The site on this NUDIX hydrolase from a Rhodospirillaceae bacterium posed a mixed chemical problem. A binder had to cover aromatic and aliphatic side chains spread over helices, strands and loops while accommodating the charged residues and exposed backbone among them. All structures and binding changes described here were computed, not measured.

Target sequence: MKIIRAVKSLIVDGQGRYLLQLRDNVPTITFPAYWSLFGGALEGLETPINGIKRELYEELGYRPSLIEEFLSYKYSIKKVNIIDREVTIFSSFIDSYEIEELELMEGQSLAFFTILELQKENNVVPLDLSTVLMHGLSETAPSLFNINYS

Starting binder, a 94-residue minibinder: MSERDENREQRREALLWVLEVLRDMIAEEFPEEREEIDEIIDRLEEAVEEGPASREEIRELVERLEEIAKSKNPSRNTRRMINAIFQLFIPMFS

Backbone model:
Amino acid sequence: MKIIRAVKSLIVDGQGRYLLQLRDNVPTITFPAYWSLFGGALEGLETPINGIKRELYEELGYRPSLIEEFLSYKYSIKKVNIIDREVTIFSSFIDSYEIEELELMEGQSLAFFTILELQKENNVVPLDLSTVLMHGLSETAPSLFNINYS
Amino acid sequence: MSERDENREQRREALLWVLEVLRDMIAEEFPEEREEIDEIIDRLEEAVEEGPASREEIRELVERLEEIAKSKNPSRNTRRMINAIFQLFIPMFS
């Protein structure tokens, strides 16, 4: 059984923009040349929180002062042969000083996007786009379940 | 293909992926309602794939999922996914 435990991070700046990476354009990876969230597979027995801290440092040199779990779930998407994936999504706020210290170590480039800009991009990893939308909507739209209405 | 058509295609793809995740989550939590949940998700996927769908039909389908989930005290992740699906469909309404 292939069980992939992964972590990803929503990195949000003071203007409500999301930081994404442009994946390498090579045929050996899924979604080559697509914009995606930062993160990766967990190693050994590390916890999701330690895994995301490791991934953010390795990929960006980024050590967030606060990082919180946003969402976790298990899924399979048979259309693209994704079986038994477990993912934990974190969010962090990044300030202008932290932005200046970023060093992209993986992928082709990085950029900040508003939600509207991301929806106009042709090449955003589908689940990552959905994750950004869920996060952005949870901060601005009323919940259908009356739990977060205010 | 125009930029607007490509944006709609990307949103459709994101919706289809979320609907499959939701299918697995809800059906596992509410096994007694599995057939109804599968039917609702199938109809939502059809609406995404076939192009414009009635706003009223999509609202009714999502409200039906909400009713099933609320009657059983759903997990936080399930509530968030149902909310996300409704919000993602809103721009598709005419």

The binder faced the target mainly through helices 1 and 4. Each variant was made from the best design so far, called the parent sequence, and compared with it.

E13R/P74R, when placed in the parent sequence, shifted predicted binding unfavorably. Binder E13 in helix 1 had rested against target P126, and the loop residue P74 had grazed target F145. The variant could not be placed reliably, so the effects of adding positive charge and removing a rigid proline could not be separated.

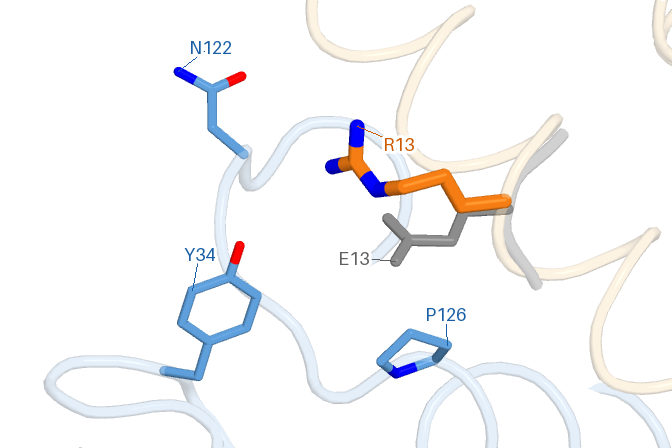
E13R overlaid on the earlier pose near target Y34, N122 and P126, with the old side chain gray, the new one orange and target residues blue. The close-ups each come from a single predicted structure, whose polar contacts are dashed; only those that persist from model to model count as bonds in the text.

When N83E/Q87A was modeled, the complex was destabilized. In helix 4, binder N83 had contacted target S143 and L144 and hydrogen-bonded to the L144 backbone, while Q87 had lain against target L137 and A141. Glutamate lacks the amide donor and alanine has less reach, but no dependable structure emerged to show which mattered.

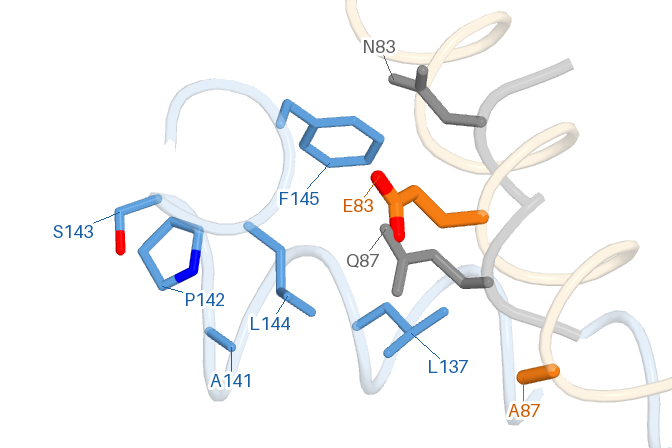
N83E/Q87A beside target L137 and A141 through F145.

In silico, the affinity of W17L/I82Q declined relative to the parent sequence. Binder W17 in helix 1 had covered a hydrophobic patch of target F31, I77, V80, I82, P126 and L127, and the binder's own I82 in helix 4 had met target F145. Lost nonpolar contact was a plausible cause, although the binding geometry was uncertain.

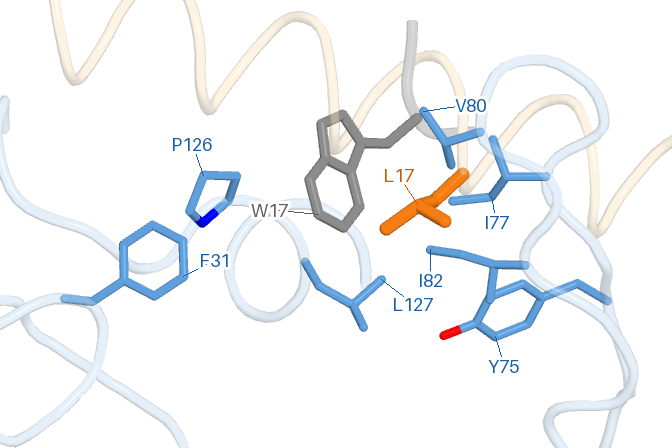
W17L among target F31, I77, V80, I82, P126 and L127.

Q10Y/N77D/N83E was predicted to bind about as tightly as the parent sequence. In helix 1, binder Q10 had hydrogen-bonded to the backbone of target E121, N123 and V124; tyrosine bonded to that of V124 and V125 and reached P126. D77 in helix 4 preserved the bond to the target S72 backbone, while E83 made no lasting contact. Gains and losses may have offset each other.

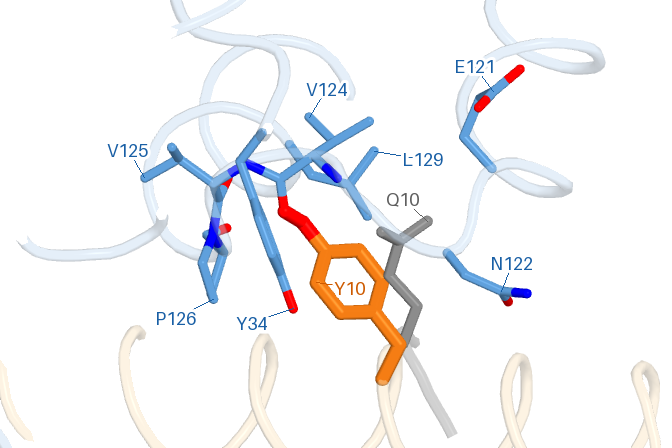
Q10Y near target E121, N122, V124, V125, P126 and L129.

D24Q/N83E/A84G performed far better than the parent sequence in the model and replaced it. Binder D24 in helix 1 had only brushed target S76, whereas the longer glutamine hydrogen-bonded to its backbone. E83 again left the interface, and G84 retained little of alanine's contact with target M134. Binder V18 and L88 now reached M134, and M81 reached target Y73. The new bond and closer packing may both have helped, but no edit was isolated.

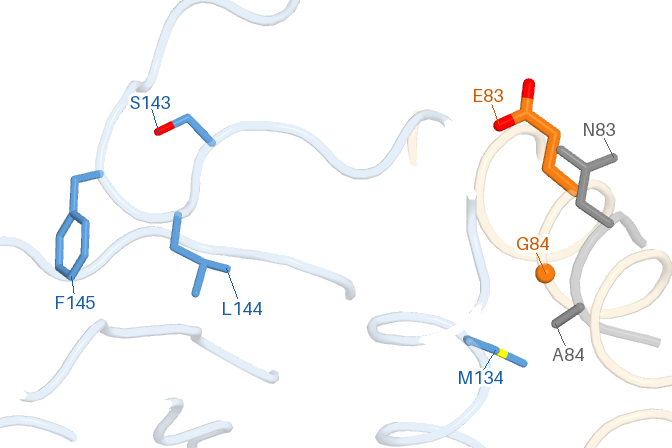
N83E/A84G near target M134, S143, L144 and F145.

The affinity of Q10Y/A14V probably rose above that of the parent sequence, and both edits were kept. Binder Y10 lay along target E121, N122 and L129, retaining a backbone hydrogen bond only to V124. Nearby in helix 1, A14 had contacted target L129 and S130, while valine met P126 and S130. Larger nonpolar surfaces may have suited this proline and leucine patch, despite small contact losses elsewhere.

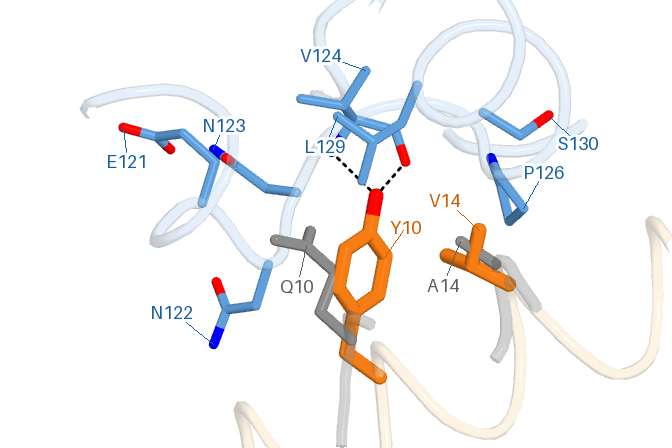
Q10Y/A14V against target E121 through V124, P126, L129 and S130.

Y10T/M81K shifted computed binding very unfavorably. Threonine removed the ring that had spanned target E121, N122 and L129, while lysine put a charge in helix 4 where methionine had met target L71 and M134. Either could have been costly, and the model found no reliable arrangement.

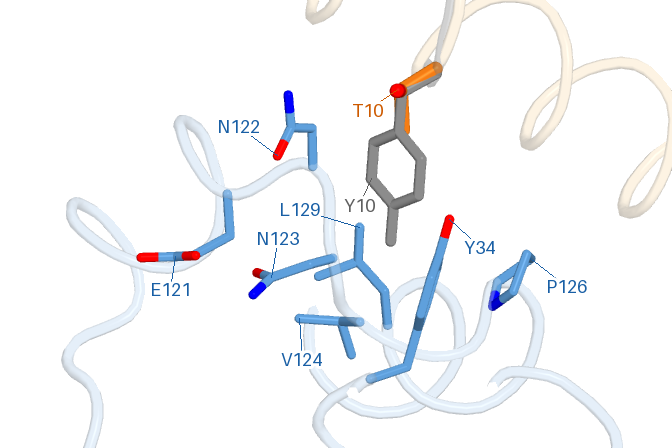
Y10T overlaid on the earlier pose near target E121, N122, V124 and L129.

When R11T/R80W was modeled, the complex was strongly destabilized. Binder R11 in helix 1 had scarcely reached target Q119, but R80 in helix 4 had lain against target F70 and hydrogen-bonded to its backbone. A rigid indole might not reproduce arginine's reach, though no trustworthy structure was available to check this.

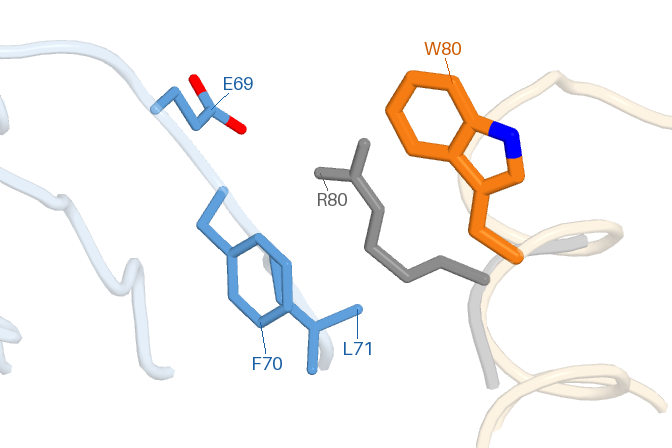
R80W overlaid on the earlier pose beside target E69, F70 and L71.

In silico, the affinity of W17V/K70H fell far below that of the parent sequence. Of the patch covered by binder W17, valine reached only target L127. In helix 3, K70 had made no stable contact, and histidine merely skimmed target F145. A new salt bridge from binder E28 to target K74 apparently could not make up for the uncovered hydrophobic surface.

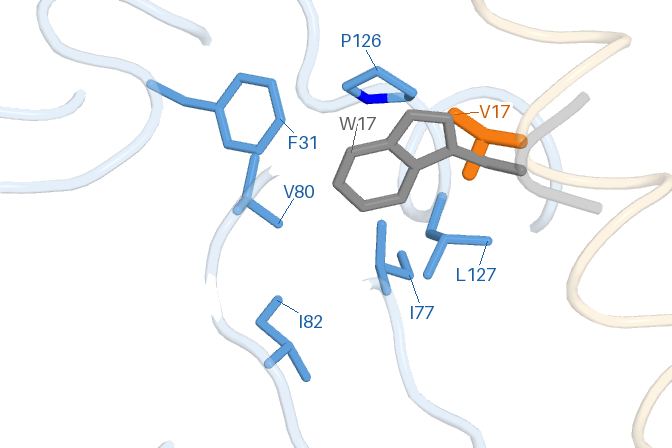
W17V facing target F31, I77, V80, I82, P126 and L127.

M25W/R76I was expected to bind much less tightly than the parent sequence. Binder M25 in helix 1 had contacted target Y73, and tryptophan added L71. In helix 4, isoleucine lost R76's marginal contact with target E69 and F70. The binder shifted and its N77 lost the bond to the target S72 backbone, possibly because the bulky ring crowded the strand.

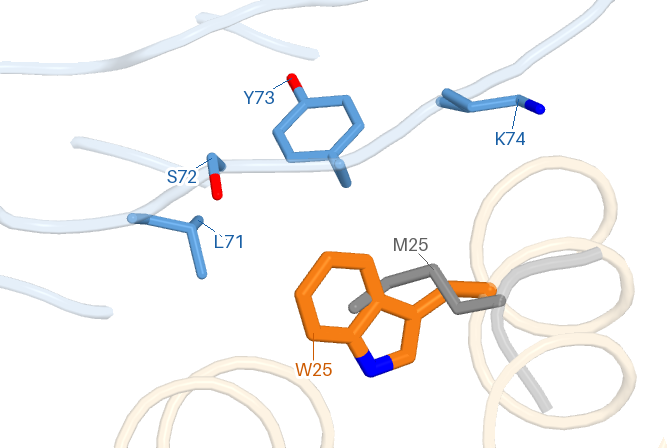
M25W beside target L71, S72, Y73 and K74.

P91A/F93L performed better than the parent sequence in the model and was carried forward. Binder P91 in helix 4 had made only glancing contact with target Q119, whereas alanine settled against it. Neither residue at position 93 engaged the target steadily. Binder M92 gained contact with target L133, and N7 with target N122. Removing proline may have regularized the end of the helix.

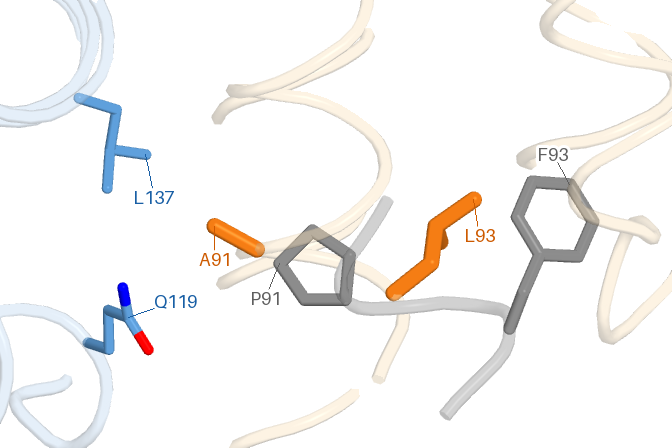
P91A/F93L near target Q119 and L137.

The affinity of W17M/V18N probably stayed level with that of the parent sequence. Methionine kept target I77, P126 and L127 but gave up F31, V80 and I82. Binder V18 had only skirted target L127 and S130, whereas asparagine hydrogen-bonded to S130. That bond and a new one from binder R11 to the target Q119 backbone may have compensated for the smaller side chain.

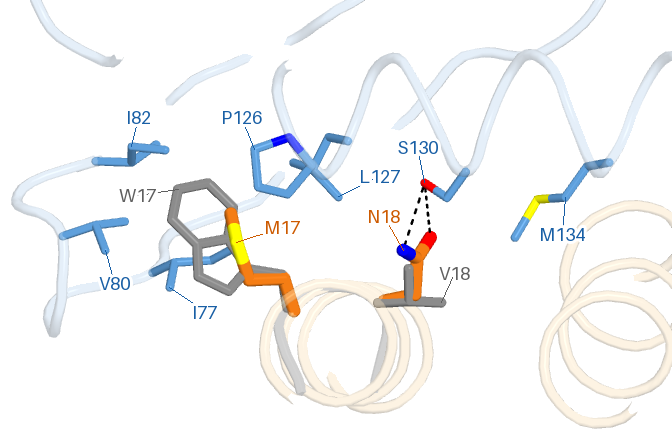
W17M/V18N near target I77, V80, I82, P126, L127 and S130.

Y10F/Q24E/L88A moved predicted binding sharply in the unfavorable direction. Phenylalanine, lacking the hydroxyl, lost the bond to the target V124 backbone. Glutamate, lacking the amide donor, lost the bond to the target S76 backbone and lay against Y75. Alanine in helix 4 abandoned leucine's contacts with target S130, L133 and M134. Any of these losses could have contributed.

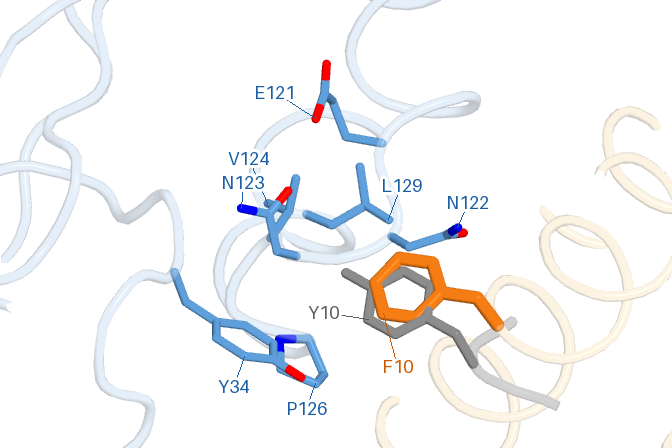
Y10F near target E121, N122, V124 and L129.

When N7Q/V14S was modeled, the complex was greatly destabilized. In helix 1, glutamine still touched target N122 but lost asparagine's hydrogen bond to it. Serine still met target P126, though with a smaller, polar surface that probably suited the proline ring less well. Binder Y10 also lost contact with target E121.

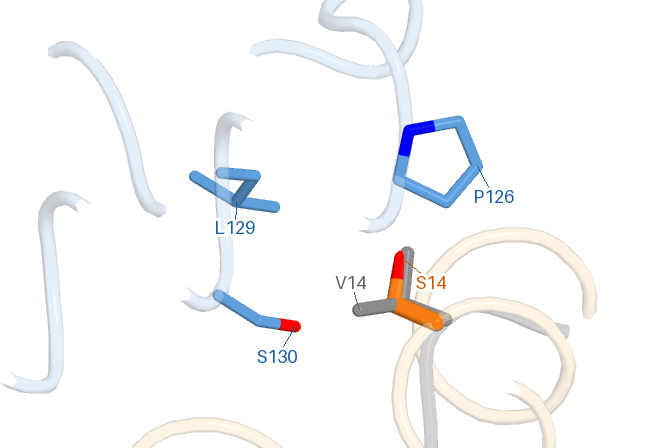
V14S beside target P126, L129 and S130.

In silico, the affinity of N7L/V21I was on par with that of the parent sequence. Leucine lost the bond to target N122 and only brushed Q119 through N122, while binder R11 gained a bond to the Q119 backbone. Isoleucine in helix 1 matched valine's contacts with target Y73, Y75 and L127. The N7 bond thus appeared dispensable in this context.

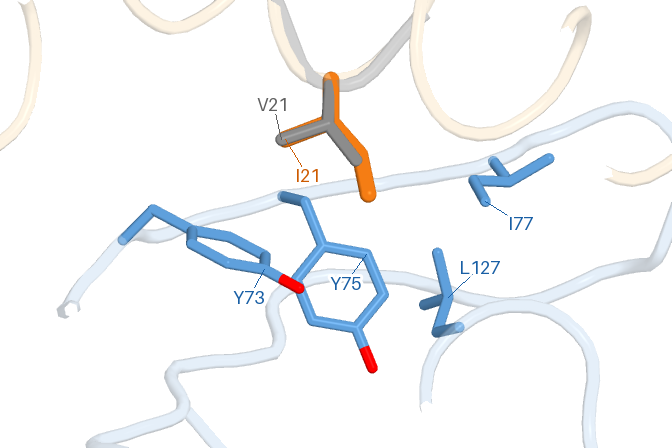
V21I among target Y73, Y75, I77 and L127.

V14A/R76E was predicted to bind far less tightly than the parent sequence. Alanine still touched target P126, but with less bulk. In this parent, binder R76 had formed a salt bridge with target E69 and a hydrogen bond to the F70 backbone, and glutamate lost both. Repulsion from E69 was a plausible contributor, although the edits were not separated.

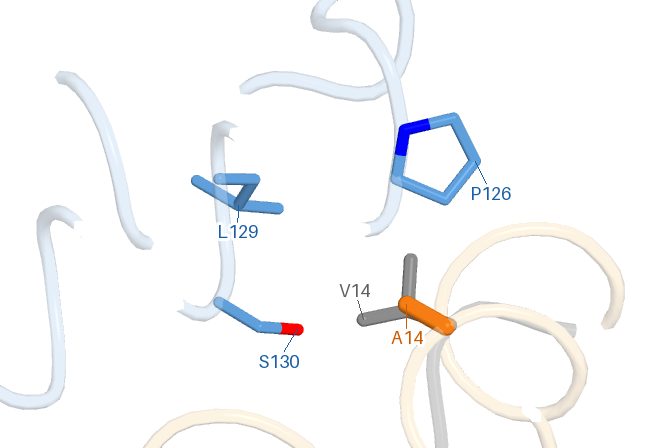
V14A beside target P126, L129 and S130.

The best design overall carried Q10Y/A14V/D24Q/N83E/A84G/P91A/F93L. It was predicted to bind far better than the starting binder, with a confidently modeled interface.

Final sequence: MSERDENREYRREVLLWVLEVLRQMIAEEFPEEREEIDEIIDRLEEAVEEGPASREEIRELVERLEEIAKSKNPSRNTRRMIEGIFQLFIAMLS

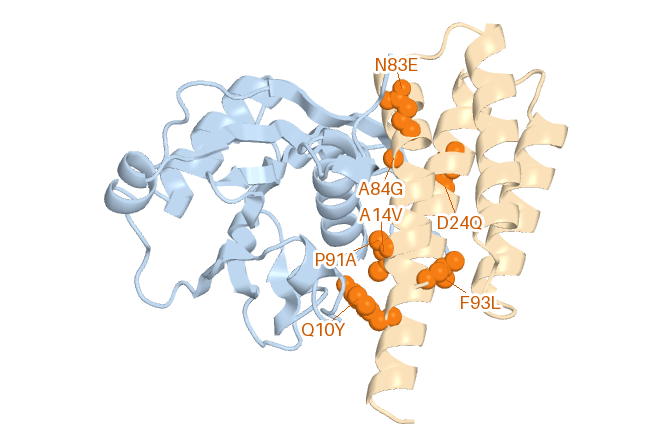
The final complex, with the target pale blue, the binder pale orange and side chains that differ from the start as orange spheres.

The predictions favored a hydrophobic contact surface supported by hydrogen bonds to the target backbone, though each preference was inferred from combined edits. On binder helix 1, they favored tyrosine at 10 for the target V124 backbone, valine at 14 against target P126, and valine or isoleucine at 21 against target Y73 and Y75. Position 17 suited a large hydrophobe, either tryptophan or, alongside V18N, methionine. Position 24 suited glutamine as a donor to the target S76 backbone.

On binder helix 4, they favored arginines at 76 and 80 by target E69 and F70, and asparagine or aspartate at 77 for the target S72 backbone. Nonpolar M81, L88 and M92 covered target L133 and M134, with alanine preferred to proline at 91. The original contacts of N83 appeared expendable. The changes to avoid, on these predictions, were shrinking binder positions 10, 14 or 88, valine or leucine at 17, tryptophan at 25 or 80, charge at 24 or 81, and loss of the arginine at 76.